I'd start with the chemistry of this site, because it asks for two things at once. The target is the HTH lysR-type domain-containing protein from Eubacteriales, and the sequence used here may be one domain of it. LysR-type proteins are bacterial transcription regulators that bind DNA through a helix-turn-helix domain.

Target sequence: MTIQQIQYFLMAAEKMSFTETAKVMYVSQPAVSRQISLLEEEIGLELFRRNKSTLQLTGAGERLVAFFSKTFQEYREIRNELKTDAHKLSGVVTLGSTAVG

The site is mostly greasy. Ile3, Ile6, Leu39, Ile43, Leu64, Phe67, Phe68 and Phe72 of the target form a hydrophobic surface that water covers poorly. Along one side the character changes: Tyr75, Arg79 and Lys83 offer a hydroxyl and positive charges, and the chain start near Met1 has backbone groups free to pair with a strand. A binder has to bury the grease without leaving the polar groups unsatisfied.

The starting design is a minibinder of 87 residues. Its helix 2 covers the hydrophobic surface, strand 4 pairs with the target's first residues, and helix 1 reaches the Leu82 end.

Starting binder: PTYYAKITLPSKDDEDIAREVIRRLRSIFGNASFEAADGIIEMTVYDTKKHPFYVMFYAWLVAKDVVEEMSDELDPQSVDVEVKRIA

Computed backbone of the complex, before any changes:
């Protein structure tokens, strides 16, 4: 899986339109649709319901949007510490990060 | 599972950017190995319970921030990340 597939997914979730997503991302609509379908196939879950003229997030699609929103918030909380040696000096605080169990 | 992440930086020649990306990712992924050459960082995250989306997104966010902080000329949005399960 690639970050580009996630970027297409998140933009499509914002625009609720593969056509508008394609315009913003400077690609064709079939390319957006294909990359989102490949992502859905890899995870084994549909992320969108594709009615004739309507695009809707599934429950899995809503959870995936929430996951990236939460993950971005968690990253923002630590990003300043990452810029400095503070994480190296605070290695005791992160002792459990090896083998992530 | 074990995941492989390929991080593509917008510059082949900036070893300082690659080194700083690796330094930050070591703080996030405690059981990981890294190789870097020609603007490509290869990270292996061993025996993790983290979802591959987490691995991919953190790798991308870190690399974007480092590129933005260390260069006025390179485009942070040109950073690419691919993740696959290898074990």
């Amino acid at each position: 899986m690639t970050i580009q597939q996630i970027q297409y997914f998140l933009m499509a979730a914002e625009k609720m339109s593969f056509t508008e997503t394609a315009k913003v991302m400077y690609v064709s609509q079939p390319a957006v649709s294909r990359q989102i379908s490949l992502l859905e196939e890899e995870i084994g879950l549909e992320l969108f319901r594709r009615n004739k003229s309507t695009l809707q997030l599934t429950g899995a699609g809503e959870r995936l949007v929430a996951f990236f929103s939460k993950t971005f918030q968690e990253y923002r909380e630590i990003r300043n510490e990452l810029k400095t040696d503070a994480h190296k000096l605070s290695g005791v605080v992160t002792l459990g990060s090896t083998a992530v169990g | 599972p074990t995941y492989y992440a390929k991080i593509t930086l917008p510059s082949k020649d900036d070893e300082d950017i690659a080194r700083e990306v690796i330094r930050r990712l070591r703080s996030i992924f405690g059981n990981a190995s890294f190789e870097a050459a020609d603007g490509i960082i290869e990270m292996t995250v061993y025996d993790t319970k983290k979802h591959p989306f987490y691995v991919m997104f953190y790798a991308w966010l870190v690399a974007k921030d480092v590129v933005e902080e260390m260069s006025d000329e390179l485009d942070p949005q040109s950073v690419d990340v691919e993740v696959k399960r290898i074990a």

Every structure and every binding outcome below is computed, not measured. Each step is compared with the parent sequence, meaning the best design so far.

The first step is Arg23Tyr/Lys49Ser. Arg23, on helix 1, uses its side chain to hydrogen-bond the target's backbone at Leu82, Lys83 and Thr84; Lys49, in a loop, has no steady contact. The pair is predicted to weaken binding, so the parent sequence stays. Tyr23 only grazes the target's His87, and neighbouring Arg24 and Ile28 each lose a contact. Losing the arginine's hydrogen bonds is a plausible cause, though the two mutations aren't separated.

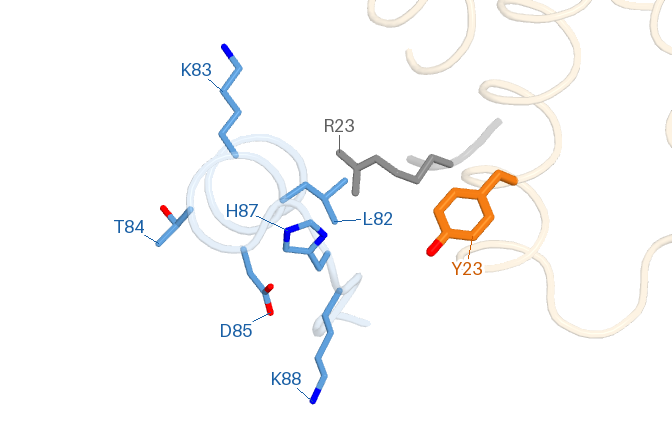
Arg23Tyr beside the target's Leu82, Lys83, Thr84 and His87, with the old side chain in gray, the new one in orange and the target in blue. Each close-up shows one of several predicted models, with close polar atoms joined by dashes; a bond that most other predictions lack is treated as absent in the text.

Next comes Tyr58Ala, in the middle of helix 2. Tyr58 packs against the target's Thr71 and Tyr75, and its side chain hydrogen-bonds the backbone of Tyr75. Predicted affinity decreases sharply, and the mutation is dropped. The model no longer places Ala58 reliably. Alanine is probably too small to fill the space the tyrosine occupied.

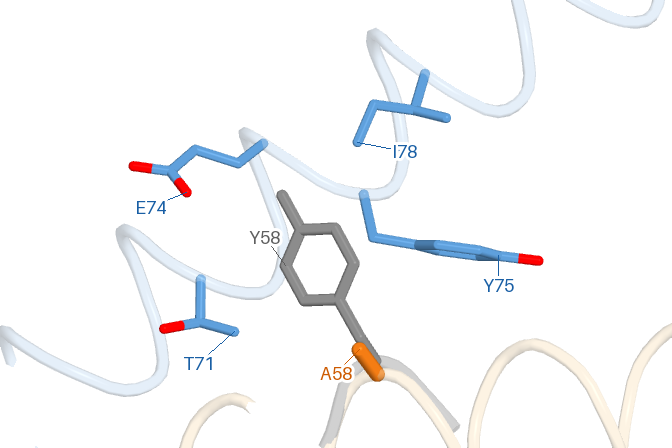
Tyr58Ala beside the target's Thr71, Glu74, Tyr75 and Ile78.

The following step returns to that position with a partner: Tyr58Ile/Leu61Phe. Leu61, one turn further along helix 2, touches the target's Phe72 and Tyr75. Together the mutations are predicted to strengthen binding, and both are carried forward. Ile58 still packs on Thr71 and Tyr75, without the hydrogen bond, while Phe61 spreads over Phe68, Thr71, Phe72 and Tyr75. Arg23 and Arg24 lose contacts at the Leu82 end, so the gain comes despite a cost there. A larger aromatic surface at 61 may explain it, but the pair can't be split.

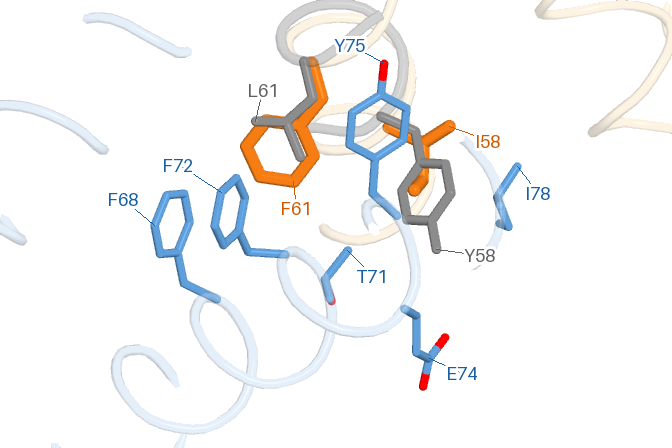
Tyr58Ile and Leu61Phe beside the target's Phe68, Thr71, Phe72 and Tyr75.

Now Pro52Lys/Phe61Asp. Pro52, at the start of helix 2, rests on the target's Met1; Phe61 has the four contacts just described. This double mutation is expected to reduce affinity by a large margin, and the parent sequence stands. Neither new side chain has a dependable position in the model. Putting charge among nonpolar neighbours is the likely problem, but this step can't say which mutation matters more.

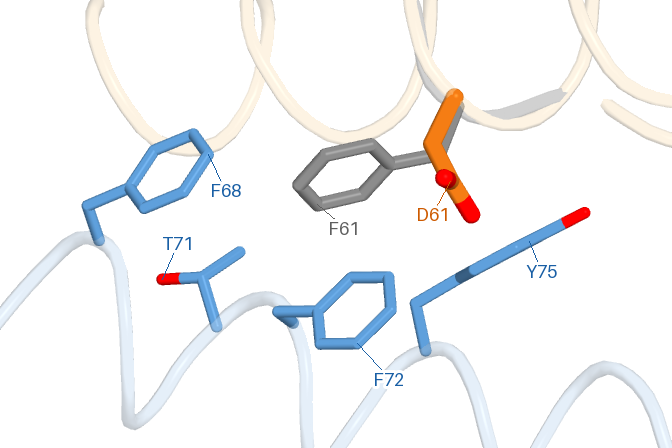
Phe61Asp, laid onto the earlier design's pose, beside the target's Phe68, Thr71, Phe72 and Tyr75.

Val83Ala is a single mutation on strand 4, where the backbone of Val83 pairs with the backbone of the target's Met1. It is expected to hurt, to a plain but not drastic degree, and isn't kept. Ala83 makes only marginal contact with Met1, and the backbone pairing is gone. A smaller side chain may hold the strand end less firmly.

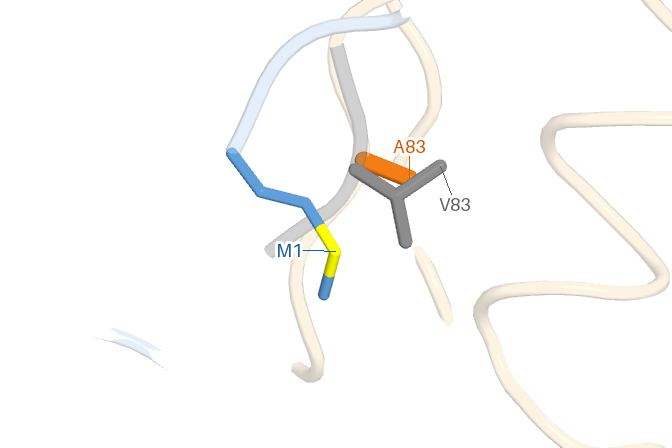
Val83Ala beside the target's Met1.

With Phe61Glu, position 61 is tested alone. The parent's Phe61 covers Phe68, Thr71, Phe72 and Tyr75 of the target. Binding is predicted to weaken greatly, and Phe61 stays. Glu61 still touches Phe72 and Tyr75 but loses Phe68 and Thr71, while Phe57 shifts off Ile3, Ile6 and Phe67 and onto Phe72. The simplest inference is that a negative charge is a poor replacement for an aromatic ring on this greasy surface.

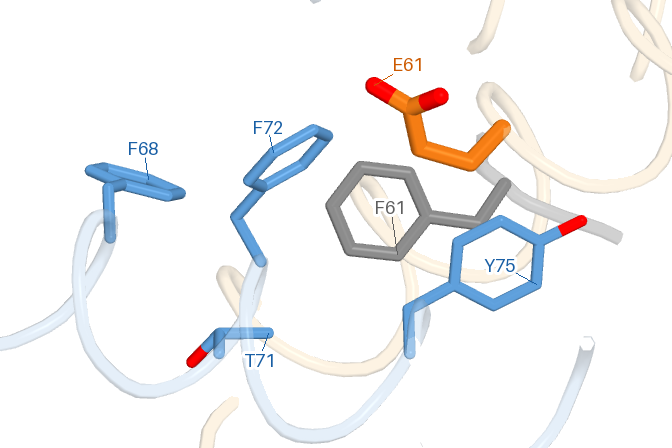
Phe61Glu beside the target's Phe68, Thr71, Phe72 and Tyr75.

Asp65Ser moves to the polar side of the site. Asp65, on helix 2, hydrogen-bonds the target's Tyr75, packs against it, and forms a salt bridge with Arg79. The mutation is predicted to weaken binding severely, so Asp65 remains. No trustworthy contact is modelled for Ser65. Serine is polar but uncharged, so it can't replace the salt bridge.

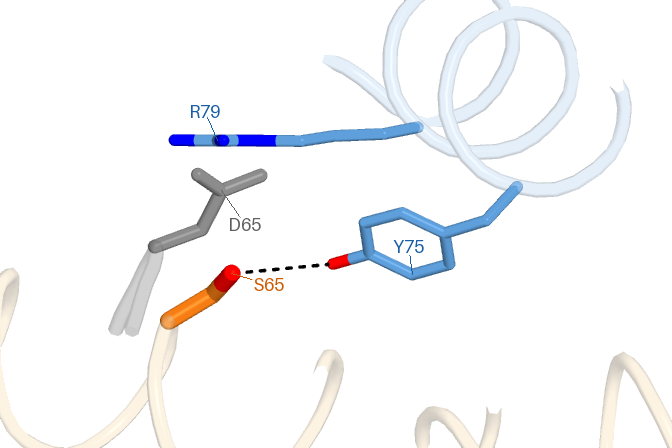
Asp65Ser beside the target's Tyr75 and Arg79.

In Tyr54His/Phe61Val, both residues are on helix 2. Tyr54 packs on the target's Phe67 and Thr71, and Phe61 on its usual four residues. Predicted affinity decreases a great deal, and neither mutation is kept. The modelled interface is too uncertain to read at both positions. Both swaps give up aromatic surface, which may matter, but the step doesn't divide the blame.

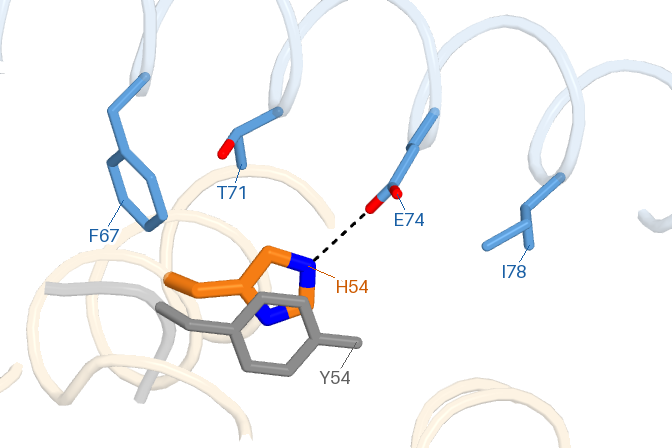
Tyr54His beside the target's Phe67, Thr71, Glu74 and Ile78.

Asp80Val/Val81Leu goes back to strand 4. Asp80 sits close to the target's Thr2, Ile3 and Gln4 with little real contact, while Val81 pairs backbone to backbone with Ile3 and packs on it. The pair is expected to hurt badly, and the parent sequence is unchanged. Yet Leu81 keeps both of the old contacts, and Val80 merely loses a weak one. The contacts don't explain a drop this large.

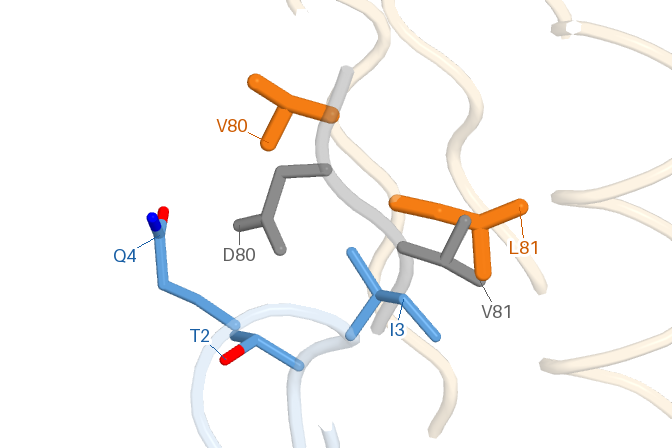
Asp80Val and Val81Leu beside the target's Thr2, Ile3 and Gln4.

Another double step is Trp60Arg/Phe61Val. Trp60, on helix 2, packs on the target's Ile3, Gln7 and Phe68, next to the surface held by Phe61. The combination is expected to reduce affinity strongly, and both aromatics stay. Neither replacement is confidently placed. Swapping a broad aromatic ring for a charged chain beside Ile3 and Phe68 looks unfavorable, though valine at 61 may contribute just as much.

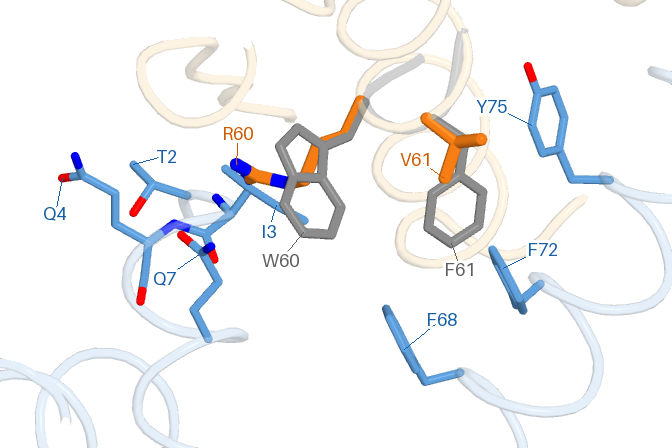
Trp60Arg and Phe61Val, laid onto the earlier design's pose, beside the target's Ile3, Gln7, Phe68, Phe72 and Tyr75.

Phe57Leu/Phe61Glu combines a new mutation with one already seen. Phe57, central in helix 2, touches the target's Ile3, Ile6, Phe67, Phe68 and Thr71. Again the prediction is much weaker binding, and nothing is carried forward. Leu57 holds Phe68 and Thr71 and gains Phe72, but loses the two isoleucines and Phe67. Since Phe61Glu alone already costs a great deal, the effect of Leu57 can't be read here.

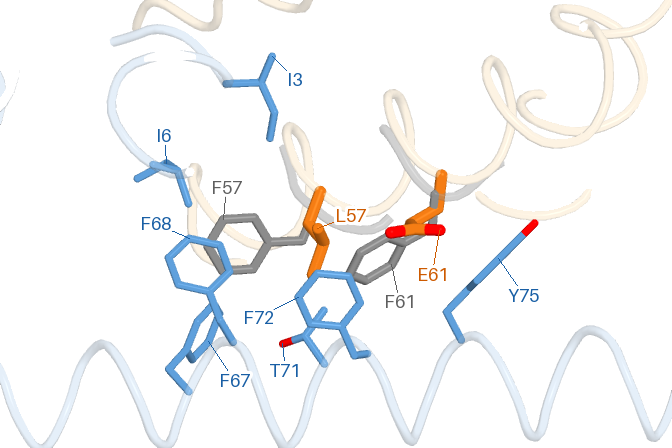
Phe57Leu and Phe61Glu beside the target's Ile3, Ile6, Phe67, Phe68, Phe72 and Tyr75.

Pro52Leu is a single mutation at the start of helix 2, where Pro52 packs on the target's Met1. It is expected to help, and Leu52 joins the parent sequence. The contact list is the same as before: Leu52 also packs on Met1. Leucine offers a longer, more flexible nonpolar side chain, which may suit methionine better, but the contacts alone don't show why it gains.

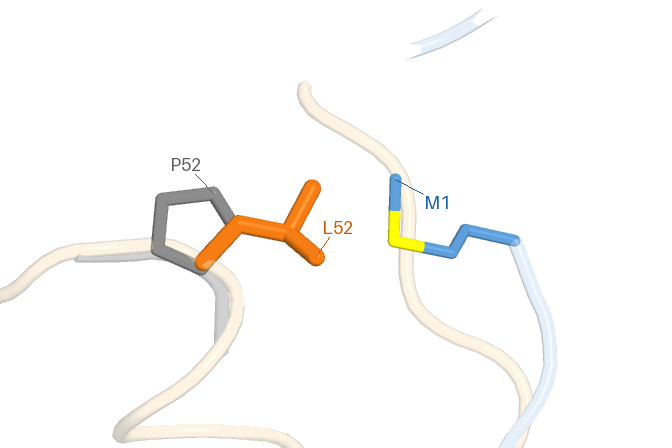
Pro52Leu beside the target's Met1, with the old binder laid onto the new pose.

Leu52Pro/Phe61Gln then restores the proline and changes Phe61 again. Before the step, Leu52 packs on Met1 and Phe61 on Phe68, Thr71, Phe72 and Tyr75. Predicted affinity decreases heavily, and the parent sequence keeps Leu52 and Phe61. Pro52 still meets Met1, while Gln61 retains only Phe72 and Tyr75. The proline-leucine difference alone was more modest, so most of this loss probably comes from glutamine, which is polar where the surface is greasy.

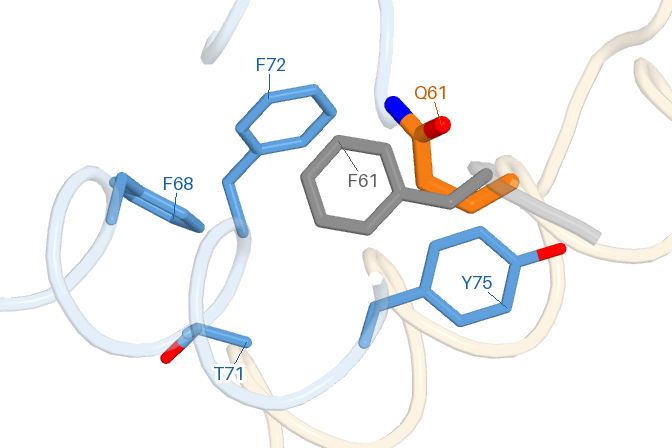
Phe61Gln beside the target's Phe68, Thr71, Phe72 and Tyr75.

Phe57Ile/Val81Ile changes helix 2 and strand 4 together. Phe57 packs on Ile3, Ile6, Phe67, Phe68 and Thr71; Val81 pairs with the backbone of Ile3 and packs on it. The two are predicted to weaken binding markedly, and both are rejected. Ile57 loses Ile3 and Ile6, and Ile81 keeps the pairing but not the packing. Less nonpolar contact around Ile3 is a reasonable explanation, with the shares unknown.

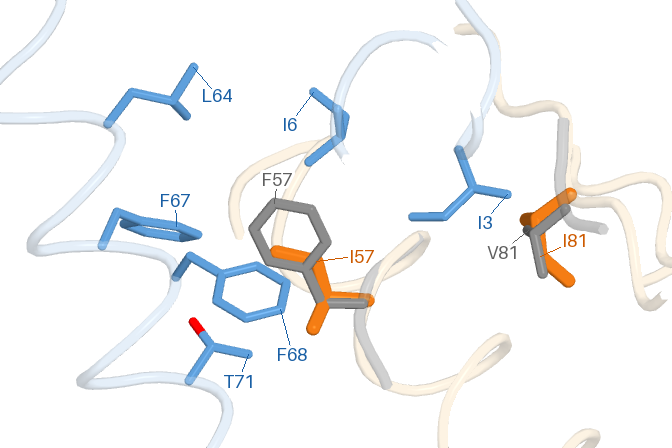
Phe57Ile and Val81Ile beside the target's Ile3, Ile6, Phe67, Phe68 and Thr71.

Met56Val/Val83Ala brings back a familiar alanine with a new partner. Met56, on helix 2, packs on the target's Met1, Thr2 and Ile3, and Val83 pairs with the backbone of Met1. This time the prediction is stronger binding, and both mutations are carried forward. Val56 touches Met1, Ile3 and Ile6, and Ala83 keeps the backbone pairing it lost when tried alone. Phe57 also slides from Ile3, Ile6 and Phe67 to Phe72. Compact Val56 may fit better beside Ile6, but only the pair is shown to help.

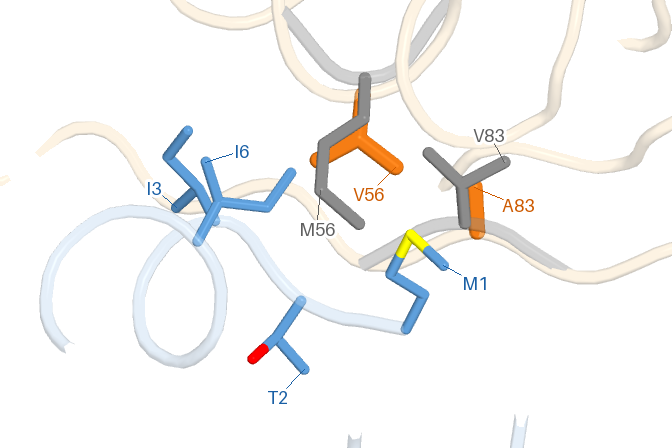
Met56Val and Val83Ala beside the target's Met1, Thr2, Ile3 and Ile6.

Asp65Met/Ala83Ile tests both the polar side and the strand end. Asp65 holds Tyr75 and Arg79 as before, and Ala83 pairs with Met1. Affinity is expected to fall steeply, so the parent sequence is retained. Neither new residue settles into a credible modelled position. Methionine has no charge to offer Arg79, which fits the earlier serine result, while the part played by Ile83 is unknown.

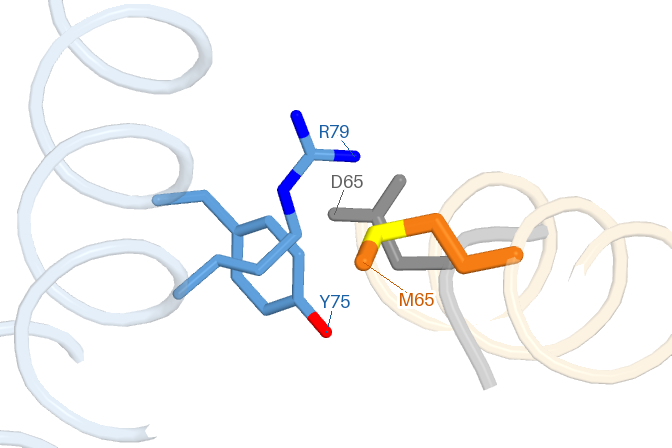
Asp65Met beside the target's Tyr75 and Arg79.

Then comes Tyr54Leu/Phe61His. In the current parent, Tyr54 packs on the target's Thr71, while Phe61 packs on Phe72 and Tyr75 and hydrogen-bonds Tyr75 through its own backbone. Predicted affinity stays about level, and the parent sequence is kept. Leu54 reaches Phe67 and Leu95, His61 still covers Phe72 and Tyr75, and Arg23 regains a hydrogen bond to the backbone of Leu82. Histidine is also an aromatic ring, which may be why it is tolerated, but gains and losses could equally be cancelling out.

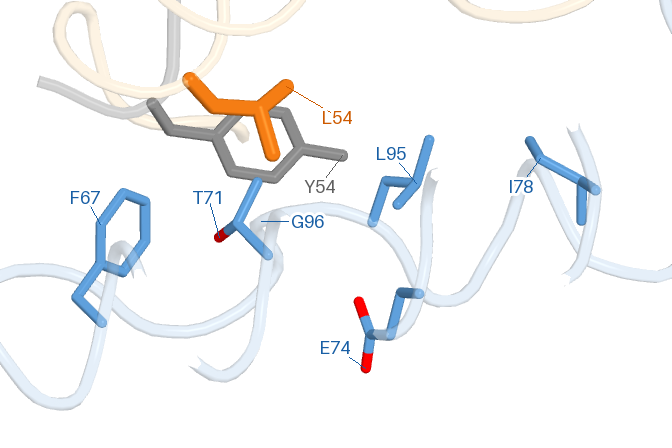
Tyr54Leu beside the target's Phe67, Thr71, Glu74, Ile78 and Leu95.

The best design overall is therefore the parent sequence from the Met56Val/Val83Ala step. It carries Pro52Leu, Met56Val, Tyr58Ile, Leu61Phe and Val83Ala, and is predicted to bind far more strongly than the starting design.

Final binder: PTYYAKITLPSKDDEDIAREVIRRLRSIFGNASFEAADGIIEMTVYDTKKHLFYVVFIAWFVAKDVVEEMSDELDPQSVDVEAKRIA

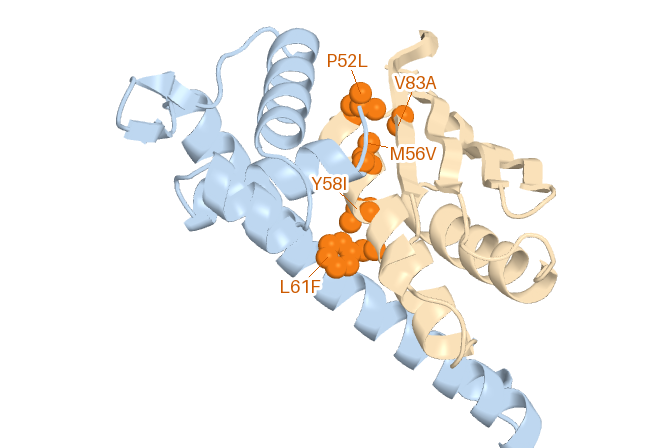
The whole final complex, with the target in pale blue, the binder in pale orange and the side chains that differ from the start as orange spheres.

So what does this target want from a binder? The predictions favor a helix with a nonpolar face and one well-placed negative charge. Position 61 is the clearest case: Phe is best, Glu alone is very costly, and Gln looks similarly poor. Asp and Val fail in company, while His holds level beside Leu54. Position 58 needs bulk, since Ala fails alone and Ile works alongside Phe61. At 57, keep Phe; Leu and Ile appear only in losing pairs, so the case against them is suggestive. Trp60 also deserves keeping, though its one test was shared.

Near Met1, Leu52 is favored over proline, and Val56 with Ala83 works as a pair. Don't take Ala83 by itself, because alone it is predicted to hurt. Val81 is best left alone, as both changes there came in losing pairs.

On the polar side, keep Asp65 for Tyr75 and Arg79: Ser alone is very costly, and Met does no better in its pair. Arg23 is less certain, since the best design does without its hydrogen bonds. Above all, avoid putting charged or polar chains against Phe68 and Phe72, and avoid removing the charge that faces Arg79.